# Editing a minibinder against an Immunity protein 30 domain-containing protein

Target sequence: MENNFANYQIAIPTKYQEKIKKYCSTGGSGIDTFNAPFKRQVDFWFIALCISFKEGLLREKVNDTYNATTAAILSNDSYRVHLMYLIALSDTKDQEILTNSKAIFDICCEYANAGIPYLLELLDDPDQKPIWNIFDYLED

Starting binder sequence: MLVKEIIKLALLVDFDWNFNHPDFEKFKEDKKKSLFDRIAKALGLEDKTEDEKAKALGAKDKKDFLDKLNKKDFSKIVYNISKIGLKKEI

Predicted complex (target, then binder):
Amino acid sequence: MENNFANYQIAIPTKYQEKIKKYCSTGGSGIDTFNAPFKRQVDFWFIALCISFKEGLLREKVNDTYNATTAAILSNDSYRVHLMYLIALSDTKDQEILTNSKAIFDICCEYANAGIPYLLELLDDPDQKPIWNIFDYLED
Amino acid sequence: MLVKEIIKLALLVDFDWNFNHPDFEKFKEDKKKSLFDRIAKALGLEDKTEDEKAKALGAKDKKDFLDKLNKKDFSKIVYNISKIGLKKEI
Repeated sequence: MENNFANYQIAIPTKYQEKIKKYCSTGGSGIDTFNAPFKRQVDFWFIALCISFKEGLLREKVNDTYNATTAAILSNDSYRVHLMYLIALSDTKDQEILTNSKAIFDICCEYANAGIPYLLELLDDPDQKPIWNIFDYLED
Repeated sequence: MLVKEIIKLALLVDFDWNFNHPDFEKFKEDKKKSLFDRIAKALGLEDKTEDEKAKALGAKDKKDFLDKLNKKDFSKIVYNISKIGLKKEI
């Protein structure tokens, strides 16, 4: 399936940038798998988006953001694109949303904004390494 | 409810393919197997044969379903399930 989000930017609230970087290995921490379970910030972002929707968090618009990457990167994992369409359809209950890729993308970014602090709290639990905190969450 | 089940299980697949993690091969196989049954249950297919469930999910059989997950051919499965879920949601 075509990635209709490819020209959009994955925008993340600036206030989380340093914490997200801590859990991502793109900063050169190649052997720190247990402390940096995410390969790229887009992987963090997508998990936060899905957790937010799954947990029923209220979508949140944030103005102070940085661009983590272009959404063209989602083409490498095309099922992420399909899931974003499904999330937006479930959120709006409106089939017309399927013709508006920008509206879909914006809804998903708002879910991600709400999900990021939730995911960070899971990862910050001092009882285990971050990867085991994610593992235990997914086991549920 | 169906969409949330799809998202829960897509999280597992996404974590397996796109994260730095230790090898969880046994855990991954058990979760992928339970994904088949959980989605079939959410679609109201509990009374169908395993092969009928697989066909509804866009696969030839359960083994083909699991093979598609392992090869990241998840998009076709999600697409077929979303069409069924959308029909029920409307």

The target is an Immunity protein 30 domain-containing protein from Gammaproteobacteria, possibly a single domain of it, and the binder is a 90-residue minibinder. All structures and changes in binding described here are computed predictions, not measurements.

The site is largely helical and hydrophobic. Binder helix 1 lays Val3, Ile7 and Leu11 across a surface that includes target Ile47, Cys50, Phe53 and Leu86, while binder Asp14 pairs with target Arg80. Binder helix 2 covers target Trp132 and Phe135, and helix 5 runs along target Tyr79, His82 and Leu89. Each candidate is built on the running best, initially the starting design, and compared with it.

## Candidate 1: L12D+F19W+K72F+S82L

Predicted affinity falls. Before the edits, binder Phe19 rests on target Pro37 and binder Ser82 on target Leu86, while binder Leu12 and Lys72 make little or no contact. The candidate cannot be placed reliably, so there are no new contacts to explain the loss.

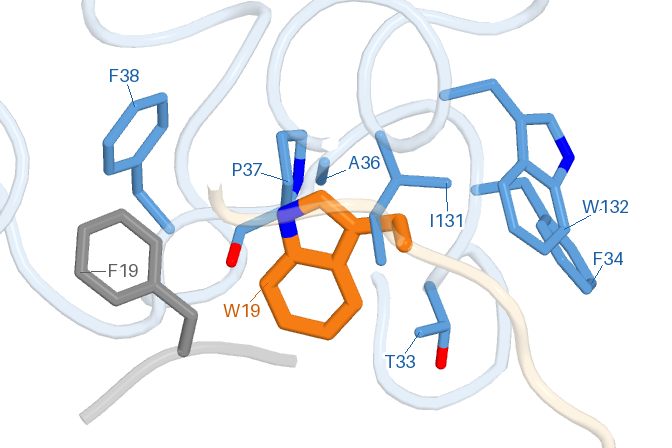
F19W laid onto the earlier pose near target Phe34, Pro37 and Trp132, with the old side chain gray, the new one orange and target residues blue. In every panel, a dashed line is a polar contact in that particular model; the description keeps to bonds found in a majority of the models.

## Candidate 2: K8E+D14L+F19V+V78Q

This candidate scores below the running best, and its pose is uncertain. Leucine cannot reproduce binder Asp14's salt bridge to target Arg80 or hydrogen bond to target Tyr79. That is a plausible cost, but so is putting polar glutamine where binder Val78 meets target His82 and Leu83.

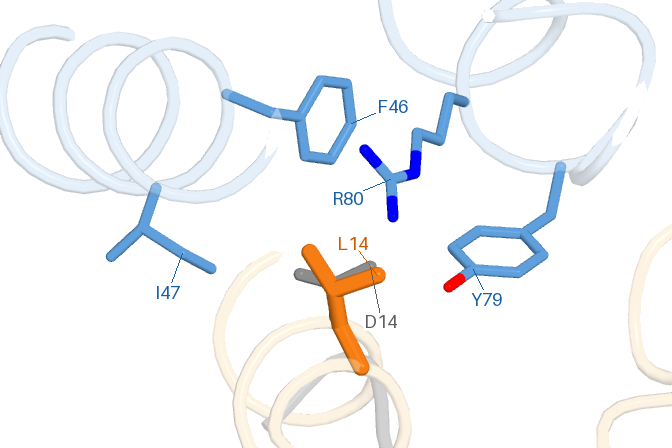
D14L beside target Phe46, Ile47, Tyr79 and Arg80.

## Candidate 3: Y79K+L86I

Predicted affinity is essentially unchanged, and the edits are not kept. Isoleucine at binder position 86 touches target Leu89 as leucine does, and neither side chain at binder position 79 has a steady partner. Binder Lys31 lets go of target Glu139 without an evident net cost.

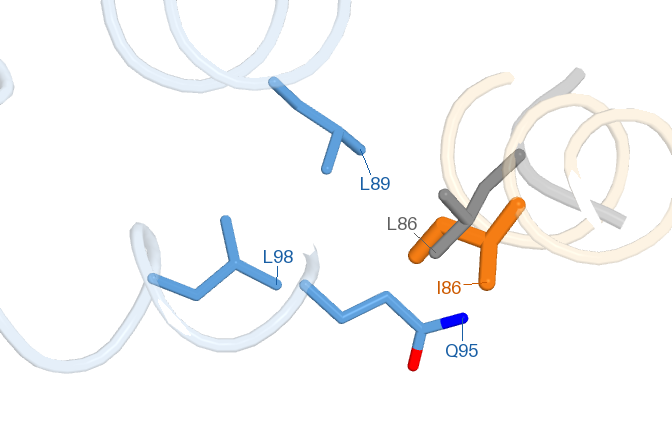
L86I near target Leu89, Gln95 and Leu98.

## Candidate 4: N20F+F24Y

The candidate scores about level with the starting design, which remains the running best. Binder loop position 20 finds no lasting contact either way. Binder Tyr24 keeps target Phe135 but gives up Trp132, perhaps offset by new contacts such as binder Trp17 against target Leu138.

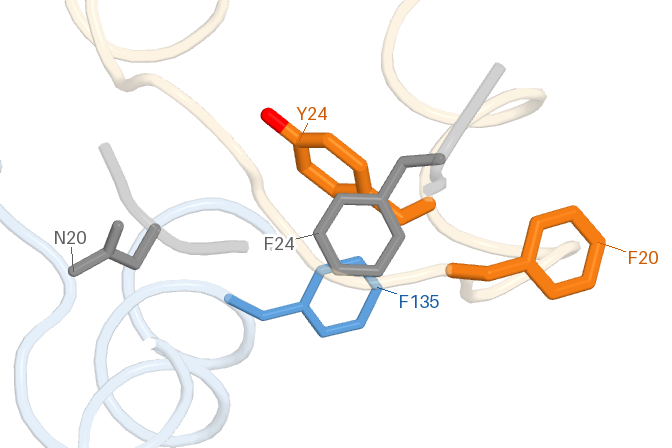
F24Y and N20F with target Phe135, the old binder laid onto the new pose.

## Candidate 5: D14E+S75Q+G85A+E89L

The result is a large predicted gain. Binder Glu14 retains the salt bridge to target Arg80 and the hydrogen bond to target Tyr79. In helix 5, binder Gln75 still hydrogen-bonds to target Ser78 and now also lies against target Tyr79, and binder Ala85 grazes target Leu86. Binder position 89 trades a salt bridge with target Lys93 for hydrophobic contact with target Leu89.

Glutamate, glutamine and alanine generally favor helices more than the residues they replace, which may help, though no edit is isolated. All four carry forward in the new running best.

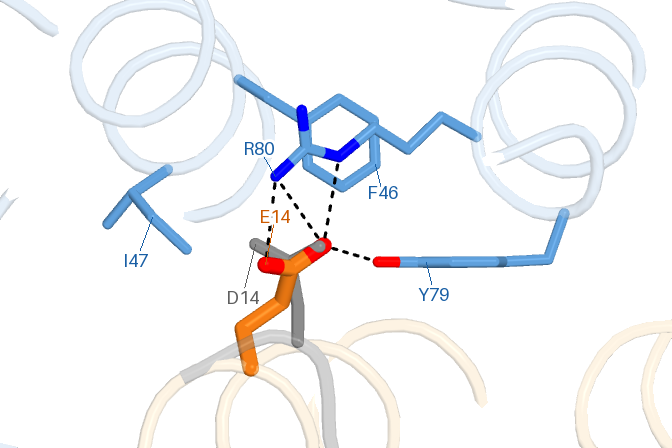
D14E among target Phe46, Ile47, Tyr79 and Arg80.

## Candidate 6: F74Y+Y79K

The modelled interaction gets weaker. Binder Tyr74 loses the contact that phenylalanine makes with target Tyr79. Binder Lys79 reaches that ring and hydrogen-bonds to target Ser78, apparently without compensating. Y79K is part of a neutral pair in candidate 3, which points tentatively to F74Y, although the background differs.

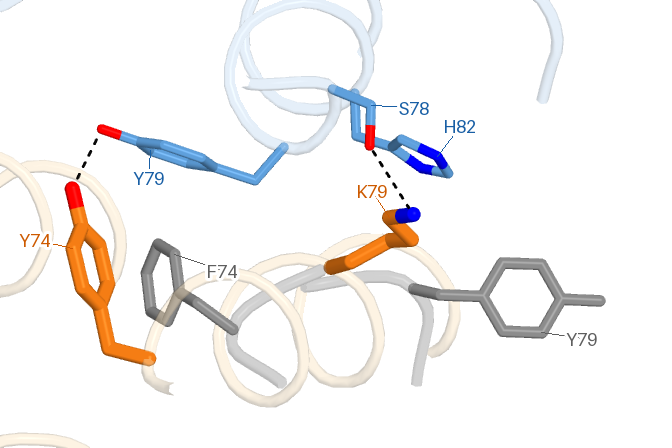
Y79K and F74Y beside target Ser78, Tyr79 and His82.

## Candidate 7: I7L+F19K+F27L+L86M

Predicted affinity falls sharply, and the pose shifts. Binder Leu7 loses target Leu83 and Ile87, while binder Lys19 abandons phenylalanine's contacts with target Thr33, Phe34 and Ile131. Binder Leu27 keeps only target Phe135, and binder Met86 moves from target Leu98 toward His82. Thinner hydrophobic packing in several places probably contributes.

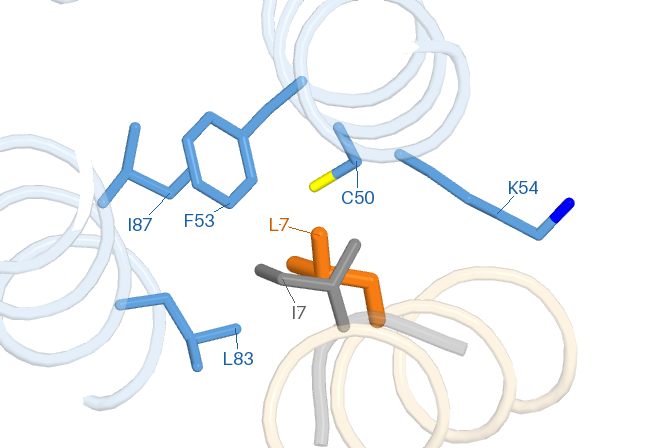
I7L with target Cys50, Phe53, Lys54, Leu83 and Ile87.

## Candidate 8: F24E+E46K+Q75A+S82D

By the model, this candidate is much less likely to bind. In a shifted pose, binder Glu24 leaves target Trp132 and Phe135, an aromatic patch that likely suits a carboxylate poorly. Binder Ala75 loses target Ser78 and Tyr79, although binder Asp82 gains a hydrogen bond to target His82. Binder position 46 has no steady contact before or after.

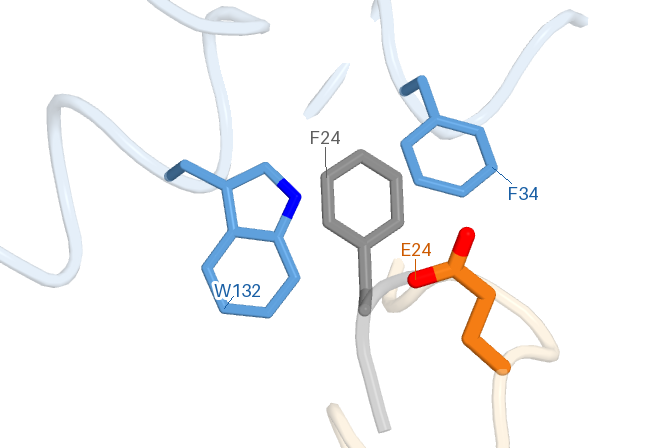
F24E near target Phe34 and Trp132, the old binder laid onto the new pose.

## Candidate 9: E14P+S82H

A large predicted loss follows, with no dependable pose. Proline removes the binder carboxylate that engages target Tyr79 and Arg80, and may distort helix 1. Histidine also adds bulk where binder Ser82 meets target Leu86, so the cause stays unresolved.

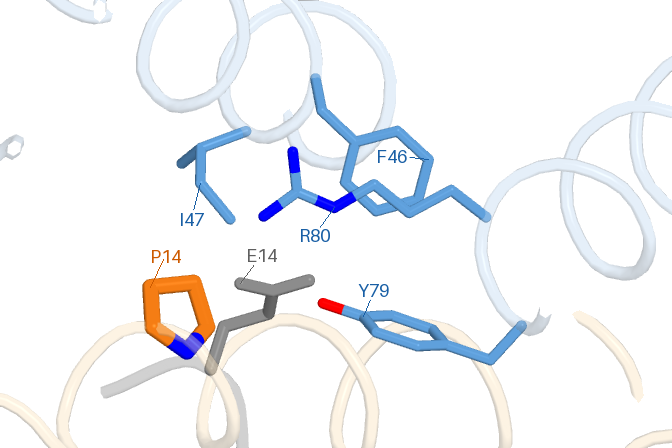
E14P beside target Phe46, Ile47, Tyr79 and Arg80.

## Candidate 10: F15K+V78M

The pair scores below the running best. Binder Phe15 sits against target Ile131, Ile134, Phe135 and Leu138. Lysine instead forms a salt bridge with target Asp77, close to the like charge of target Arg40, which looks like a poor trade. Binder Met78 also keeps target Tyr79 but loses His82 and Leu83.

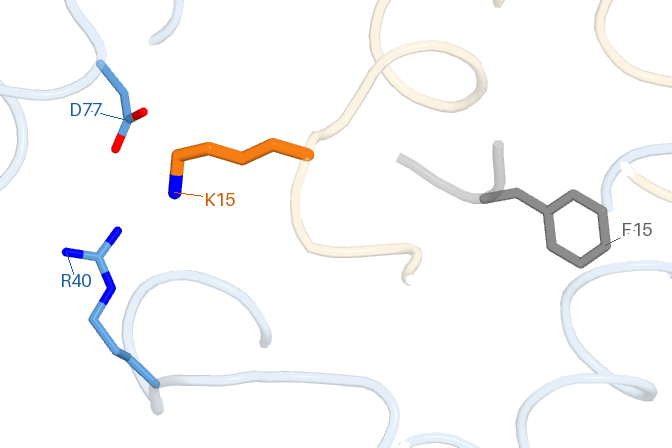
F15K with target Arg40 and Asp77, the old binder laid onto the new pose.

## Candidate 11: V3M+K4W+F15Y+F19Y

The modelled interaction gets much weaker. The binder shifts, and its Tyr15 leaves the patch around target Ile134 to hydrogen-bond with the backbone of target Asp43. Binder Met3 loses target Ser90, binder Trp4 reaches target Tyr137 and Leu138, and binder Tyr19 adds target Trp132. The larger side chains may win contacts at the expense of the overall fit.

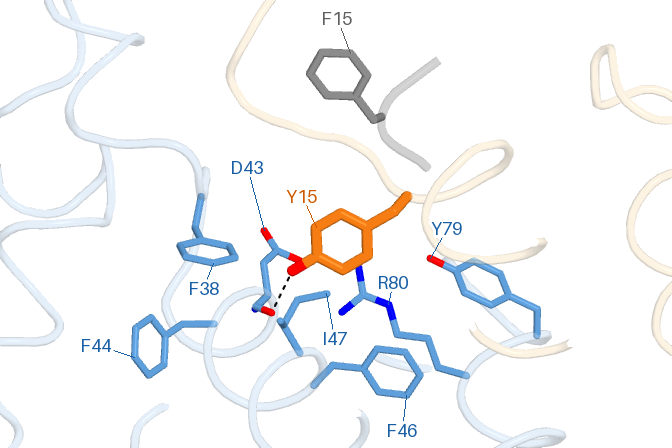
F15Y near target Asp43, Phe46, Ile47 and Arg80, the old binder laid onto the new pose.

## Candidate 12: V3I+K8L+F27K+Q75A

Predicted affinity drops. Binder Ile3 loses target Ser90, while binder Leu8 stays against target Lys54. Binder Lys27 no longer reaches target Leu138 or Glu139, and binder Ala75 lacks the hydrogen bond to target Ser78. Any of these losses could contribute.

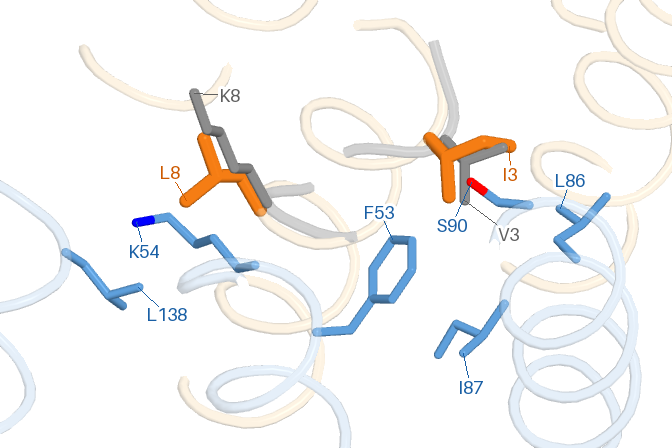
V3I and K8L with target Phe53, Lys54, Leu86 and Ser90.

## Candidate 13: E14D+F27L

This candidate scores far below the running best. Binder Asp14 preserves the polar links to target Tyr79 and Arg80, whereas binder Leu27 holds target Phe135 but loses Leu138 and Glu139. The contacts suggest that the missing ring matters, yet E14D also reverses part of candidate 5 and may share the cost.

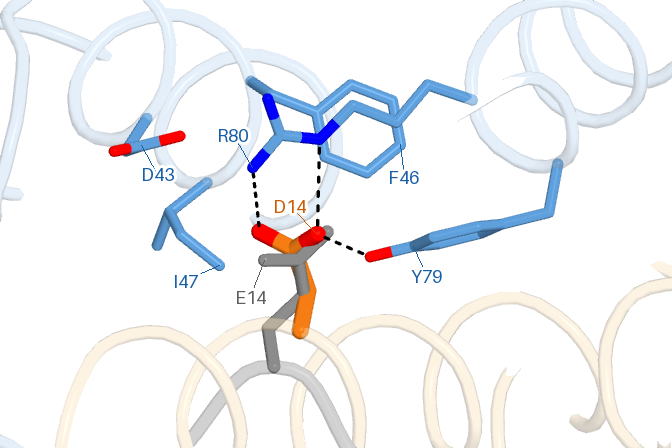
E14D near target Asp43, Ile47, Tyr79 and Arg80.

## Candidate 14: E14T+F27L

Again the predicted loss is large. Short, neutral binder Thr14 touches target Ile47 but forms neither the salt bridge nor the hydrogen bond. Binder Leu27 meets target Trp132 and Phe135, missing Leu138 and Glu139. Every candidate carrying F27L scores far lower, so threonine's own effect is unclear.

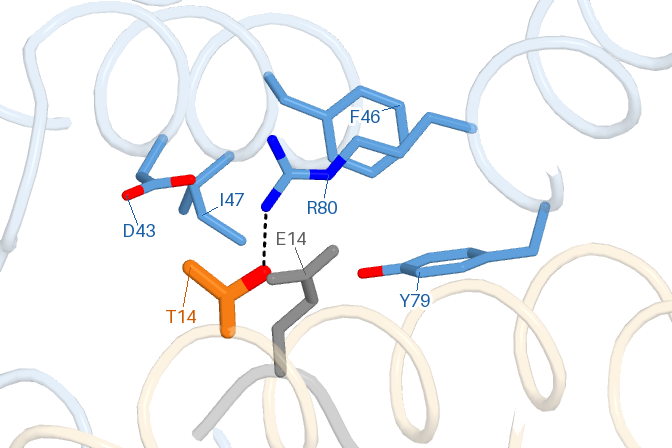
E14T near target Asp43, Ile47, Tyr79 and Arg80.

## Candidate 15: K31Y+I90T

Binding is less likely, by the model. Binder position 31 remains at the fringe of the site, and binder Thr90 gains a backbone hydrogen bond to target Gln95. These local contacts do not explain the result, though elsewhere binder Phe24 loses target Trp132 and binder Val78 loses target His82.

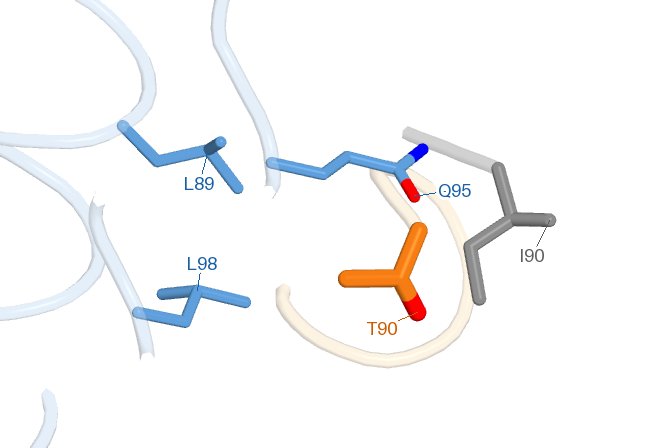
I90T beside target Leu89, Gln95 and Leu98, the old binder laid onto the new pose.

## Candidate 16: H21N+D23E

Predicted affinity rises, even though the edited residues touch the target less. Binder His21 lies against target Phe34 and Trp132, whereas asparagine only brushes Trp132. Binder Glu23 loses aspartate's faint contact with that same ring.

The benefit may come from rearrangement of the neighboring loop: binder Trp17 moves from target Tyr79 to Ile131 and Ile134, and binder Phe19 gains target Trp132. Both edits join the running best.

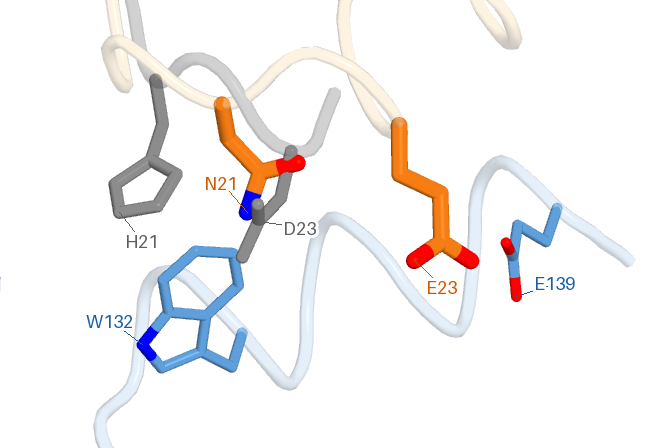
H21N and D23E with target Trp132 and Glu139, the old binder laid onto the new pose.

## Candidate 17: K8L+F15L

The modelled interaction weakens greatly. Binder Leu15 keeps target Ile134 and Leu138 but does not span across to Phe38 and Ile47 as phenylalanine does, suggesting that hydrophobicity alone is insufficient here. Binder Leu8 still touches target Lys54, but it also appears in the lower-scoring candidate 12 and cannot be cleared.

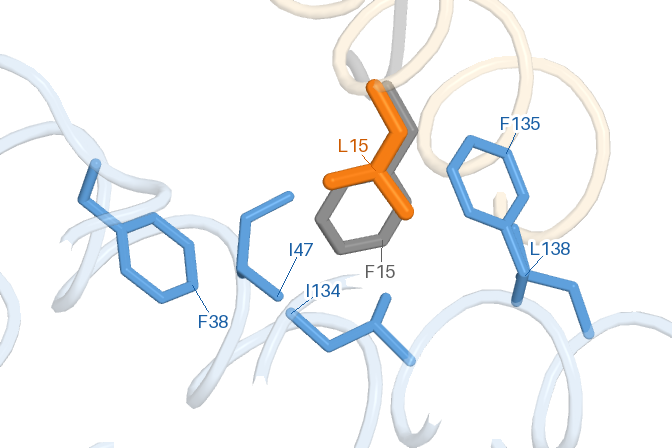
F15L among target Phe38, Ile47, Ile134 and Leu138.

## Candidate 18: V3K+F74S+Y79R+L89I

Predicted affinity falls steeply, and the binder shifts. Its Lys3 loses target Phe53 and Leu86, and its Ser74 loses target Tyr79. New hydrogen bonds, from binder Arg79 to target Ser78 and from the backbone of binder Ile89 to target Gln95, apparently cannot replace that hydrophobic packing. The edits are dropped.

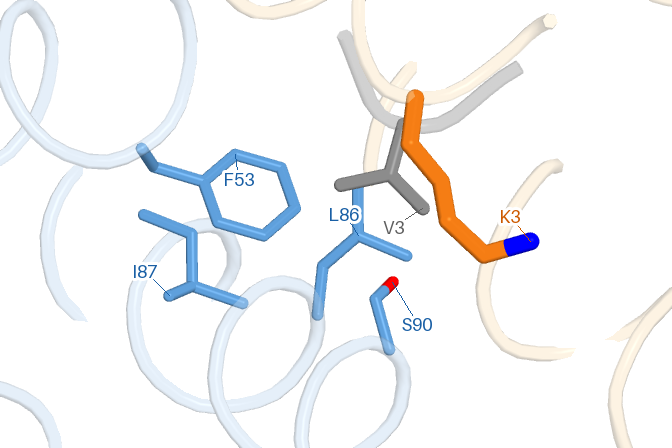
V3K beside target Phe53, Leu86, Ile87 and Ser90.

## The final design

Candidate 16 is the overall best, carrying D14E+H21N+D23E+S75Q+G85A+E89L. It scores far above the starting design, and its interface is predicted with confidence.

Final binder sequence: MLVKEIIKLALLVEFDWNFNNPEFEKFKEDKKKSLFDRIAKALGLEDKTEDEKAKALGAKDKKDFLDKLNKKDFQKIVYNISKIALKKLI

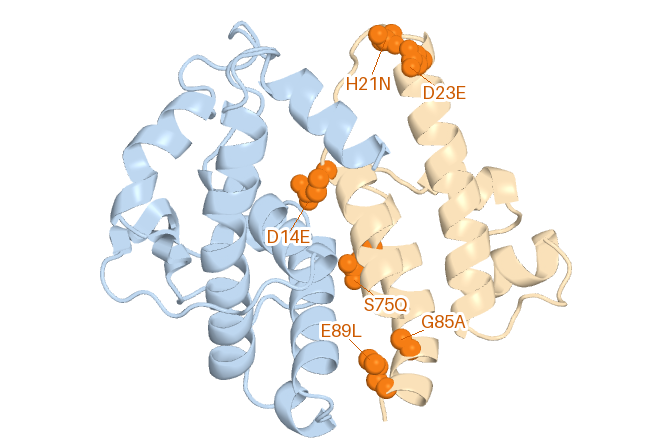
The whole final complex, with the target pale blue, the binder pale orange and side chains that differ from the start as orange spheres.

## What this target wants from a binder

The predictions favor a broad hydrophobic face with an acidic anchor, although the edits come in groups and each positional preference is an inference. On binder helix 1, compact Val3 and Ile7 fit around target Phe53, with binder Leu11 against target Cys50 and Ile51. Binder position 14 favors a carboxylate for target Tyr79 and Arg80, glutamate in the best design.

Phenylalanine is favored at binder position 15, spanning target Phe38, Ile47, Ile134 and Leu138, and at position 27, covering target Phe135, Leu138 and Glu139. Binder aromatics at 17, 19 and 24 cover target Ile131, Trp132 and Phe135, with tyrosine apparently tolerated at 24. On helix 5, binder Phe74, Gln75 and Val78 combine packing and hydrogen bonding around target Tyr79 and His82.

The predictions disfavor charges at binder positions 3, 15, 19, 24 and 27, leucine in place of the rings at 15 and 27, and loss of the acid at 14. A new hydrogen bond or salt bridge is generally not expected to repay the loss of this central hydrophobic packing.